A glutamate set in a strand, between a glycine and a leucine, marks the site studied here on a single-stranded DNA-binding protein from an unclassified Crossiella. The binder is an antibody Fv, numbered sequentially along each chain. Every structure and binding effect below is computed, not measured.

Target: MLGDTMITLIGELVADPELRKTSTGTPVCNFTVTSPRRRYDRDAGCWQAALPLILRCTIWRGQAENFVASLREGDRLIVHGRLRPRTFTTSDGASRTALELEIAECGPSLLHSTAVPAPSHVHDEQDIDVDDDTQGHR

Starting design: VH: QVQLQQSGPELVRPGVSVKISCKGSGYTFTDYRIHWVKQSHAESLEWIGVILVRINFVNYNQKFKDKATMTVDISSSTAYLELARLTSEDSAIYYCARSKFGEHYLDYWGQGTLVTVSS VL: DIVMTQTPKFLLVSAGDKVTITCKASQSVSVYLTWYQQKPGQSPKLLIYYGSKRAAGVPDRFTGSGYGTDFTFTISTVQAEDLAVYFCQQSRGTPRTFGGGTKVEIK

Predicted complex (target, then binder):
Amino acid sequence: MLGDTMITLIGELVADPELRKTSTGTPVCNFTVTSPRRRYDRDAGCWQAALPLILRCTIWRGQAENFVASLREGDRLIVHGRLRPRTFTTSDGASRTALELEIAECGPSLLHSTAVPAPSHVHDEQDIDVDDDTQGHR
Amino acid sequence: QVQLQQSGPELVRPGVSVKISCKGSGYTFTDYRIHWVKQSHAESLEWIGVILVRINFVNYNQKFKDKATMTVDISSSTAYLELARLTSEDSAIYYCARSKFGEHYLDYWGQGTLVTVSS
Amino acid sequence: DIVMTQTPKFLLVSAGDKVTITCKASQSVSVYLTWYQQKPGQSPKLLIYYGSKRAAGVPDRFTGSGYGTDFTFTISTVQAEDLAVYFCQQSRGTPRTFGGGTKVEIK
């Protein structure tokens, strides 16, 4: 897609991930990453909390299954993906746009913890899902 | 020194609500989550849920979703647990406990708040 | 919910004995198993996290091991001050769940 913005975010998973399937059987997981922010307060002489970054993410197919098997609430992770607009209607009828991240790659952060890779339960699934939720997007 | 100071014991009648406080001190309150745990008797601990303090996000045990409301006041470094429509089954000791973001264990617990529901 | 089956429920031992407590999870919790100690009249205290890691200030006689579904907690040489109820807790899934506890008493 022309105009795609790719970003990388380091943050923490806010809730345990859940695996879902679309009507056509495609695995998908929606999850939220928060990135705490701090700024130095010169008057107090210490670091203070700032407004946190919160970003909804979507991960597909075999990577979604691996994600749900690997990560849980509170885990620090690195996500990389496409920033995508999502338009929705609020209860009062207003049209709103939010930014979401379609995950290309992700992994656990090793800054404070270790990880041991394990083989995927689902092998060679990447090409098969031609019936996913592509209509109506982009 | 890390402290999680809870409010005092509550003796209430069935049908009322109670709000328990948990004040954190000696650490950066917004670096941690606050969990609530119910102890009905010496060998029965149940996790009520967790509030992610920095983002004001709550993850409830579904068993308690209609019973418990967790909130936080960052300015006072205080977390709250409100229990609605109390019955005798709600009589227990209620603990707050903390976990650091990125970690999966409760490293410090409050002293507990005894709630007694009697007719 | 992930069910944590903790055995035994009760142990009466002498000082110097070895204590062994097990927790079995109804499905894998990977390393995400924690052991707490609750002495009479006190709140729970962290002893072991991630299956085997000792919290700061916890004596060497307390150890944990295991992965997945089967976890073991051991007090190698029990002392009088170890009189407590011991709990395991999994934090792999929501809700977090506890074992039923093991009461350890010293003769």
């Amino acid at each position: 897609m022309l105009g795609d913005t790719m970003i990388t975010l380091i943050g923490e998973l806010v809730a345990d991930p859940e695996l879902r399937k679309t009507s056509t059987g495609t695995p998908v997981c929606n999850f939220t990453v928060t990135s705490p922010r701090r700024r130095y307060d010169r008057d107090a002489g210490c670091w203070q909390a700032a407004l946190p970054l919160i970003l909804r993410c979507t991960i597909w197919r075999g990577q979604a299954e691996n994600f749900v098997a690997s990560l849980r609430e509170g885990d620090r992770l690195i996500v990389h993906g496409r920033l995508r607009p999502r338009t929705f209607t609020t209860s009062d009828g207003a049209s709103r746009t939010a930014l979401e991240l379609e995950i290309a790659e992700c992994g656990p952060s090793l800054l404070h913890s270790t990880a041991v890779p394990a083989p995927s339960h689902v092998h060679d699934e990447q090409d098969i899902d031609v019936d996913d939720d592509t209509q109506g997007h982009r | 020194q890390v402290q999680l100071q809870q409010s005092g014991p509550e003796l209430v009648r069935p049908g009322v609500s109670v709000k328990i406080s948990c004040k954190g001190s000696g650490y950066t309150f917004t670096d941690y989550r606050i969990h609530w745990v119910k102890q009905s008797h010496a060998e029965s601990l149940e996790w009520i849920g967790v509030i992610l303090v920095r983002i004001n996000f709550v993850n409830y045990n579904q068993k308690f979703k209609d019973k418990a409301t967790m909130t936080v006041d960052i300015s006072s470094s205080t977390a709250y647990l409100e229990l609605a429509r109390l019955t005798s089954e709600d009589s227990a000791i209620y603990y707050c406990a903390r976990s650091k973001f990125g970690e999966h264990y409760l490293d410090y617990w409050g002293q507990g708040t005894l709630v007694t529901v009697s007719s | 919910d992930i069910v944590m089956t903790q055995t035994p429920k009760f142990l009466l031992v002498s000082a110097g004995d070895k204590v062994t407590i097990t927790c079995k999870a109804s499905q894998s919790v990977s390393v995400y198993l924690t052991w707490y100690q609750q002495k009479p009249g006190q709140s729970p205290k962290l002893l072991i996290y991630y299956g085997s890691k000792r919290a700061a200030g916890v004596p060497d006689r307390f150890t944990g091991s295991g992965y997945g579904t089967d976890f073991t907690f051991t007090i190698s040489t029990v002392q009088a001050e170890d009189l407590a109820v011991y709990f395991c807790q999994q934090s792999r899934g929501t809700p977090r769940t506890f074992g039923g506890g093991t009461k350890v008493e010293i003769k």

Each variant is built on, and compared with, the best design so far, called the template. The first template is the starting design, which cannot be placed reliably on the target.

I'd welcome your opinion: do light-chain Thr94→His and Arg96→Asn push predicted affinity up or down?

Result: Down, in the prediction. These CDR-L3 substitutions add an imidazole ring and remove a positive charge. Neither design docks reliably, so contacts cannot explain the decline. The template stays.

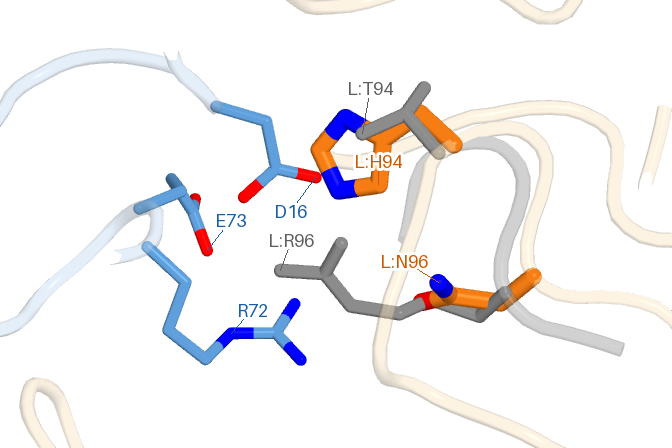
Light-chain Thr94→His and Arg96→Asn with target Asp16, Arg72 and Glu73; in close-ups, old side chains are gray, new ones orange and target residues blue. In every panel, a dashed line is a polar contact in that particular model; the text goes by what most predictions agree on, which may be fewer bonds.

Should I expect heavy-chain Arg33→Phe, with light-chain Ser91→Gly and Thr94→Asp, to boost binding?

Result: No, expect a decline. CDR-H1 loses a positive charge and CDR-L3 gains a negative one. That could be unhelpful near the site's acidic residues, but the placement remains too uncertain to tell. None is kept.

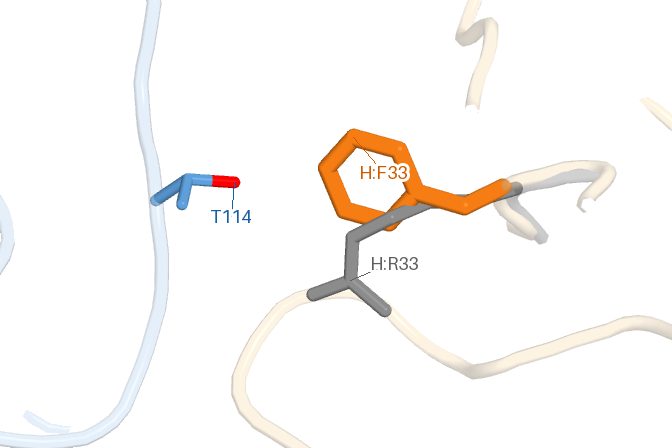
Heavy-chain Arg33→Phe with target Thr114, the old binder laid onto the new pose.

Is a variant with heavy-chain Gly102→Phe and light-chain Tyr32→Trp predicted to bind less or more avidly than the template?

Result: Less avidly, as modelled. Extra aromatic bulk in CDR-H3 and CDR-L1 yields no settled binding mode, leaving no contacts to interpret. Both are dropped.

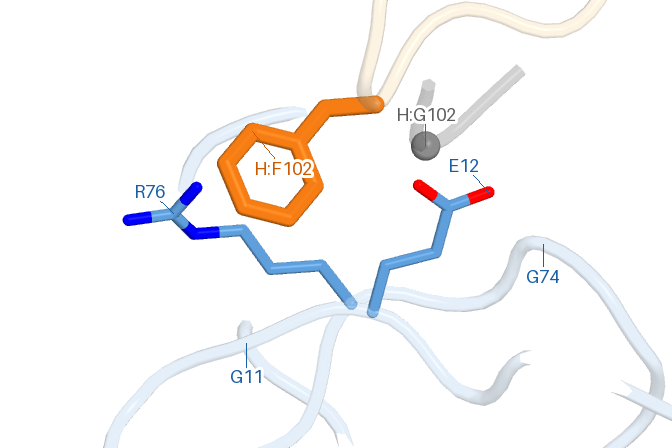
Heavy-chain Gly102→Phe with target Gly11, Glu12, Gly74 and Arg76.

Do heavy-chain Gly102→Glu and light-chain Tyr32→Leu and Arg92→Lys do anything to predicted binding at all?

Result: Yes, they are computed to weaken it, again without a dependable complex. Both variants that replace heavy-chain Gly102 fare worse, perhaps because CDR-H3 needs its small size or flexibility, but both also alter light-chain Tyr32. The template stands.

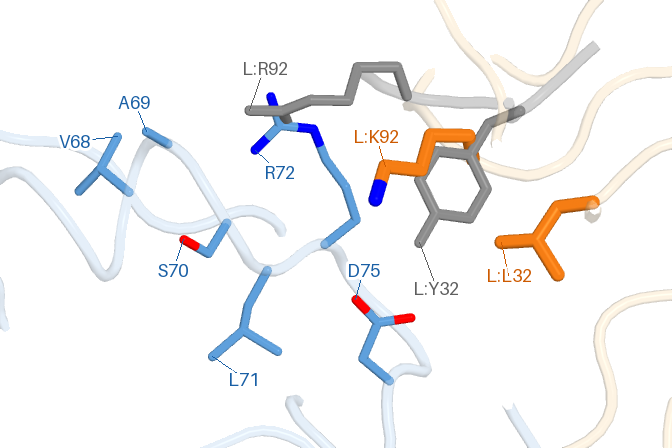
Light-chain Arg92→Lys and Tyr32→Leu with target Val68 through Arg72, and Asp75.

Does a variant with heavy-chain Phe101→Met and light-chain Ser91→Asp and Arg96→Trp bind more tightly in the model?

Result: No; predicted binding is weaker. CDR-H3 trades a ring for a flexible side chain, and CDR-L3 becomes more negative. With the docking still unresolved, the cause is unclear, and all three are discarded.

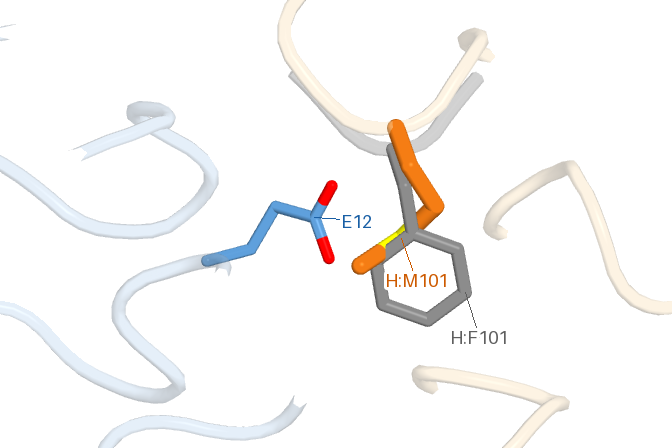
Heavy-chain Phe101→Met with target Glu12.

In your opinion, do heavy-chain Phe57→Tyr and Phe101→Trp move predicted affinity up or down?

Result: Up, and the model now settles on a definite complex. Heavy-chain Tyr57 in CDR-H2 rests against target Val14, while Trp101 in CDR-H3 lies against target Glu12. Both keep an aromatic face and add a polar group, which plausibly suits a surface mixing nonpolar and charged residues. Their individual shares are unknown, and the pair enters the template.

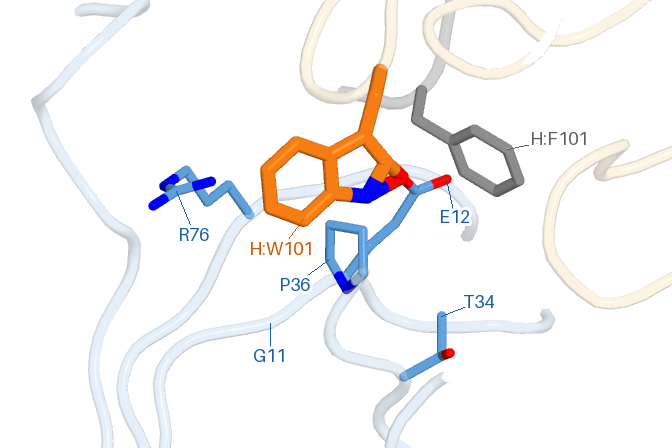
Heavy-chain Phe101→Trp with target Gly11, Glu12, Thr34, Pro36 and Arg76.

Should I expect a boost in binding from heavy-chain Thr30→Ser and Trp101→Tyr with light-chain Arg96→Tyr?

Result: No, a decline is predicted, and the definite placement disappears. In the template, heavy-chain Trp101 contacts target Glu12 and light-chain Arg96 forms a salt bridge with target Glu73, while heavy-chain Thr30 makes no lasting contact. Either the smaller ring or the lost charge could be responsible. The template stays.

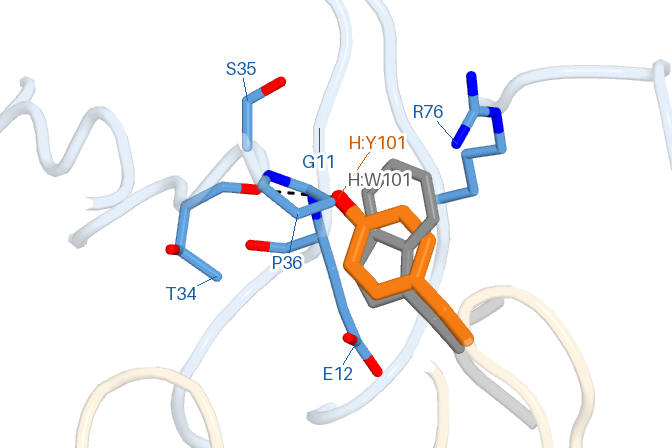
Heavy-chain Trp101→Tyr with target Gly11, Glu12, Thr34, Ser35, Pro36 and Arg76.

Can you tell me whether heavy-chain Arg54→Tyr with light-chain Val31→Phe makes predicted binding less or more avid?

Result: Far more avid, in the model. At heavy-chain position 54 in CDR-H2, arginine leans on target Pro36. Tyrosine spreads across target Thr34, Ser35, Pro36 and Pro52 and hydrogen-bonds to Glu12; flat rings generally sit well against prolines. In CDR-L1, light-chain Phe31 reaches target Ser113, where valine has no stable contact. Heavy-chain Asn59 also gains a hydrogen bond to target Glu73. Both substitutions may contribute, and both are carried forward.

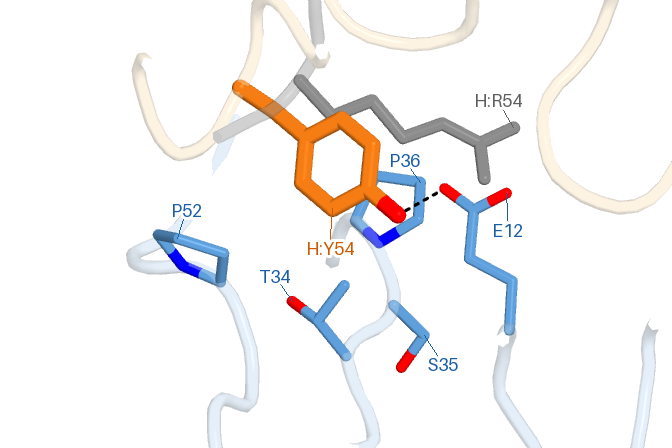
Heavy-chain Arg54→Tyr with target Glu12, Thr34, Ser35, Pro36 and Pro52.

Do heavy-chain Leu52→Lys and light-chain Thr94→Ser have any effect on computed binding?

Result: Yes, they are predicted to weaken it. In CDR-H2, heavy-chain Leu52 touches target Val14, whereas lysine hydrogen-bonds to that residue's backbone and forms salt bridges with target Glu12 and Glu73. However, light-chain Ser94 only grazes target Asp16, to which threonine hydrogen-bonds. Heavy-chain Arg33 also loses its salt bridge to target Glu73, and heavy-chain Tyr54 leaves target Pro52. These losses may outweigh the gains, and the pair is set aside.

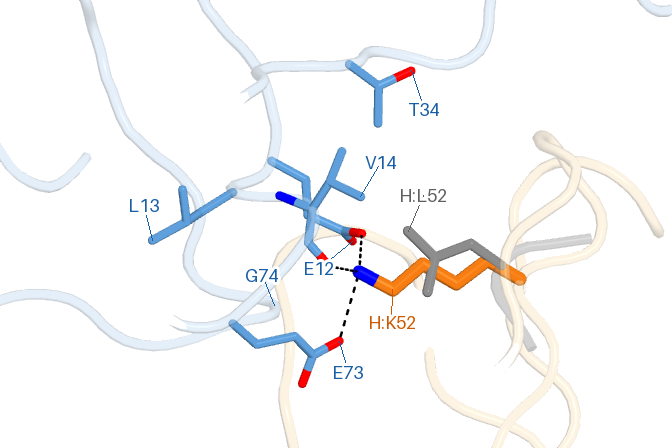
Heavy-chain Leu52→Lys with target Glu12, Leu13, Val14, Thr34, Glu73 and Gly74.

With heavy-chain Tyr57→Phe and Val58→Ile plus light-chain Arg96→Tyr, is the binder predicted to hold the target more tightly?

Result: No; modelled binding is weaker. Heavy-chain Phe57 keeps the tyrosine's contact with target Val14 but not with Ala15, and neither residue at position 58 engages the target steadily. At light-chain position 96, the salt bridge to target Glu73 becomes a hydrogen bond, and heavy-chain Asn59 loses its bond to the same glutamate. Poorer pairing of that charge is one possible cause. None is retained.

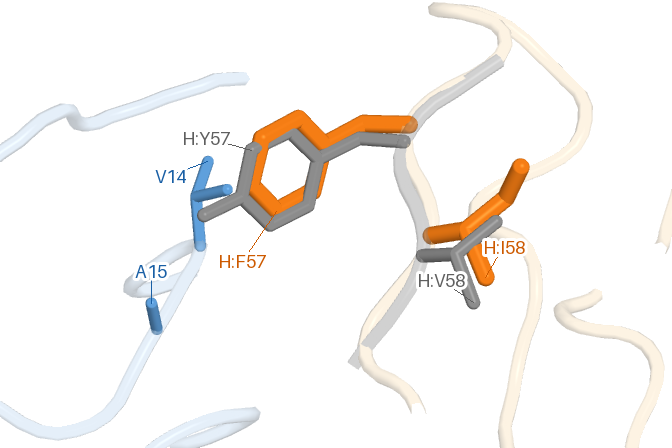
Heavy-chain Tyr57→Phe and Val58→Ile with target Val14 and Ala15.

I'd welcome your view on heavy-chain Tyr54→Leu with light-chain Tyr50→Leu: does predicted affinity go up or down?

Result: Sharply down, and the complex can no longer be modelled with confidence. Leucine has neither the ring that heavy-chain Tyr54 lays across the target's prolines nor a hydroxyl for target Glu12. Light-chain Tyr50 in CDR-L2 merely brushes target His112, so the heavy-chain change is the likelier cause, though it is not tested alone. Both tyrosines stay.

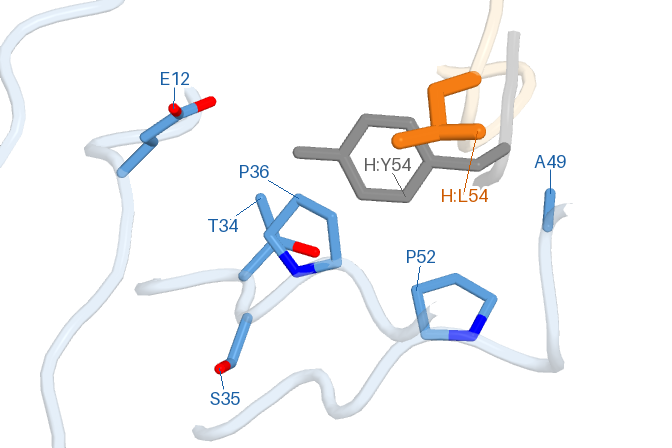
Heavy-chain Tyr54→Leu with target Glu12, Thr34, Ser35, Pro36, Ala49 and Pro52.

Should I expect heavy-chain Leu52→Lys, Ser99→Arg and Lys100→Glu to boost binding?

Result: Yes, a boost is predicted. Heavy-chain Lys52 again replaces a nonpolar contact with salt bridges to target Glu12 and Glu73, and it hydrogen-bonds to the backbone of target Leu13 and Val14. In CDR-H3, Arg99 bridges to both glutamates, where serine has no lasting contact. Heavy-chain Glu100 only skims target Glu12, while the lysine it replaces holds nothing steadily. Heavy-chain Arg33 again gives up target Glu73.

Lys52 thus appears in both a losing and a winning variant, so its companions matter. Here Arg99 may complete the pairing of the acidic patch, and light-chain Thr94 is left intact. All three substitutions join the template.

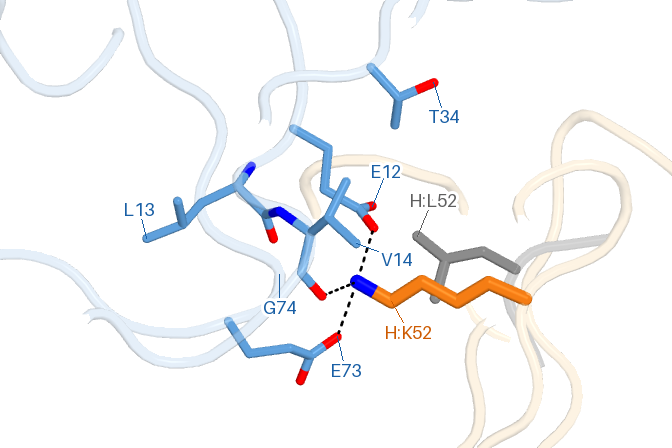
Heavy-chain Leu52→Lys with target Glu12, Leu13, Val14, Thr34, Glu73 and Gly74.

Would you say that heavy-chain Ile34→Met and Val53→Pro with light-chain Arg96→Tyr give less or more avid predicted binding?

Result: More avid, as computed. None of these positions contacts the target steadily before or after, so direct contacts do not explain the gain. Elsewhere, heavy-chain Tyr54 reaches target Ile54 and heavy-chain His104 hydrogen-bonds to target Arg72, while light-chain Tyr32 and Tyr50 lose contacts. The loops may have shifted. Light-chain Arg96 no longer pairs with target Glu73 in this template, which may be why its replacement is now tolerated. All three are kept.

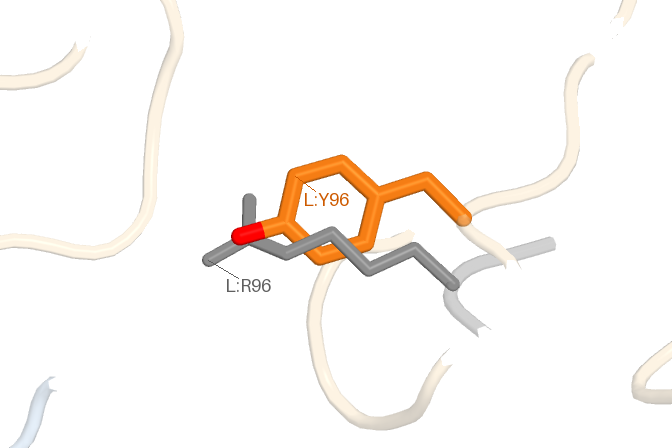
Light-chain Arg96→Tyr, with no target residue close enough to be drawn.

Do heavy-chain Arg33→Phe and Tyr57→Phe with light-chain Phe31→Tyr change predicted binding at all?

Result: Yes, they are computed to weaken it greatly. Heavy-chain Phe33 touches target Glu12 but cannot keep the arginine's salt bridge, probably leaving that charge less well compensated. Heavy-chain Phe57 retains the tyrosine's contacts with target Val14, Ala15 and Glu73, and light-chain Tyr31 adds hydrogen bonds to target Ser113 and the Thr114 backbone. Heavy-chain Lys52 and His104 lose their hydrogen bonds to target Leu13 and Arg72, respectively. The missing salt bridge is the leading suspect, though it is not isolated. The template stays.

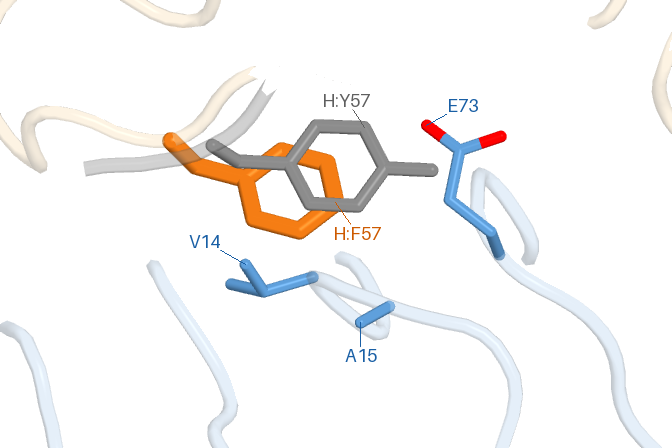
Heavy-chain Tyr57→Phe with target Val14, Ala15 and Glu73.

The best design overall carries heavy-chain Ile34→Met, Leu52→Lys, Val53→Pro, Arg54→Tyr, Phe57→Tyr, Ser99→Arg, Lys100→Glu and Phe101→Trp, with light-chain Val31→Phe and Arg96→Tyr. It is predicted to bind far better than the starting design, through a confidently modelled interface.

Final design: VH: QVQLQQSGPELVRPGVSVKISCKGSGYTFTDYRMHWVKQSHAESLEWIGVIKPYINYVNYNQKFKDKATMTVDISSSTAYLELARLTSEDSAIYYCARREWGEHYLDYWGQGTLVTVSS VL: DIVMTQTPKFLLVSAGDKVTITCKASQSVSFYLTWYQQKPGQSPKLLIYYGSKRAAGVPDRFTGSGYGTDFTFTISTVQAEDLAVYFCQQSRGTPYTFGGGTKVEIK

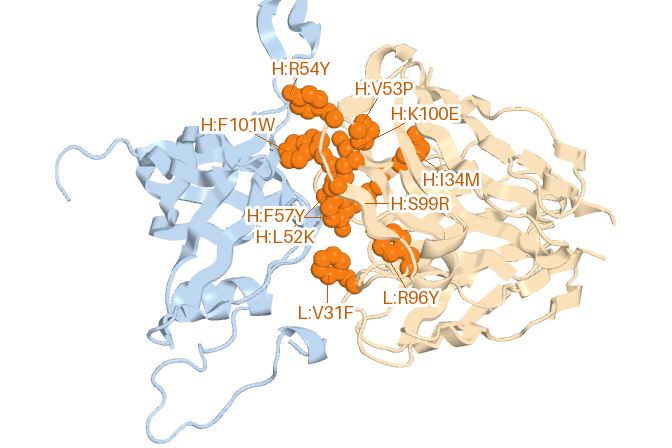
The whole final complex, with the target pale blue, the binder pale orange and side chains that differ from the start as orange spheres.

For this target, the predictions favor positive side chains aimed at its Glu12 and Glu73. Heavy-chain Lys52 and Arg99 pair with both, and Arg33 with Glu12. Around them, the predictions favor broad aromatic residues: heavy-chain Tyr54 against target Leu51, Pro52 and Ile54; heavy-chain Tyr57 against target Val14, Ala15 and Glu73; heavy-chain Trp101 over target Gly11, Glu12, Pro36 and Arg76; and light-chain Phe31 against target Ser113. Polar contacts complete the modelled interface, with heavy-chain Asp31 pairing with target Arg38, heavy-chain His104 bonding to target Arg72 and Asp75, and the backbone of heavy-chain Gly102 bonding to target Glu12.

The predictions disfavor variants that remove the charge of heavy-chain Arg33, shrink heavy-chain Tyr54 or Trp101, strip the hydroxyl from heavy-chain Tyr57 or replace heavy-chain Gly102. Each of these changes comes bundled with others, so the warnings are inferences, and a new salt bridge or hydrogen bond has to be weighed against the contacts lost around it.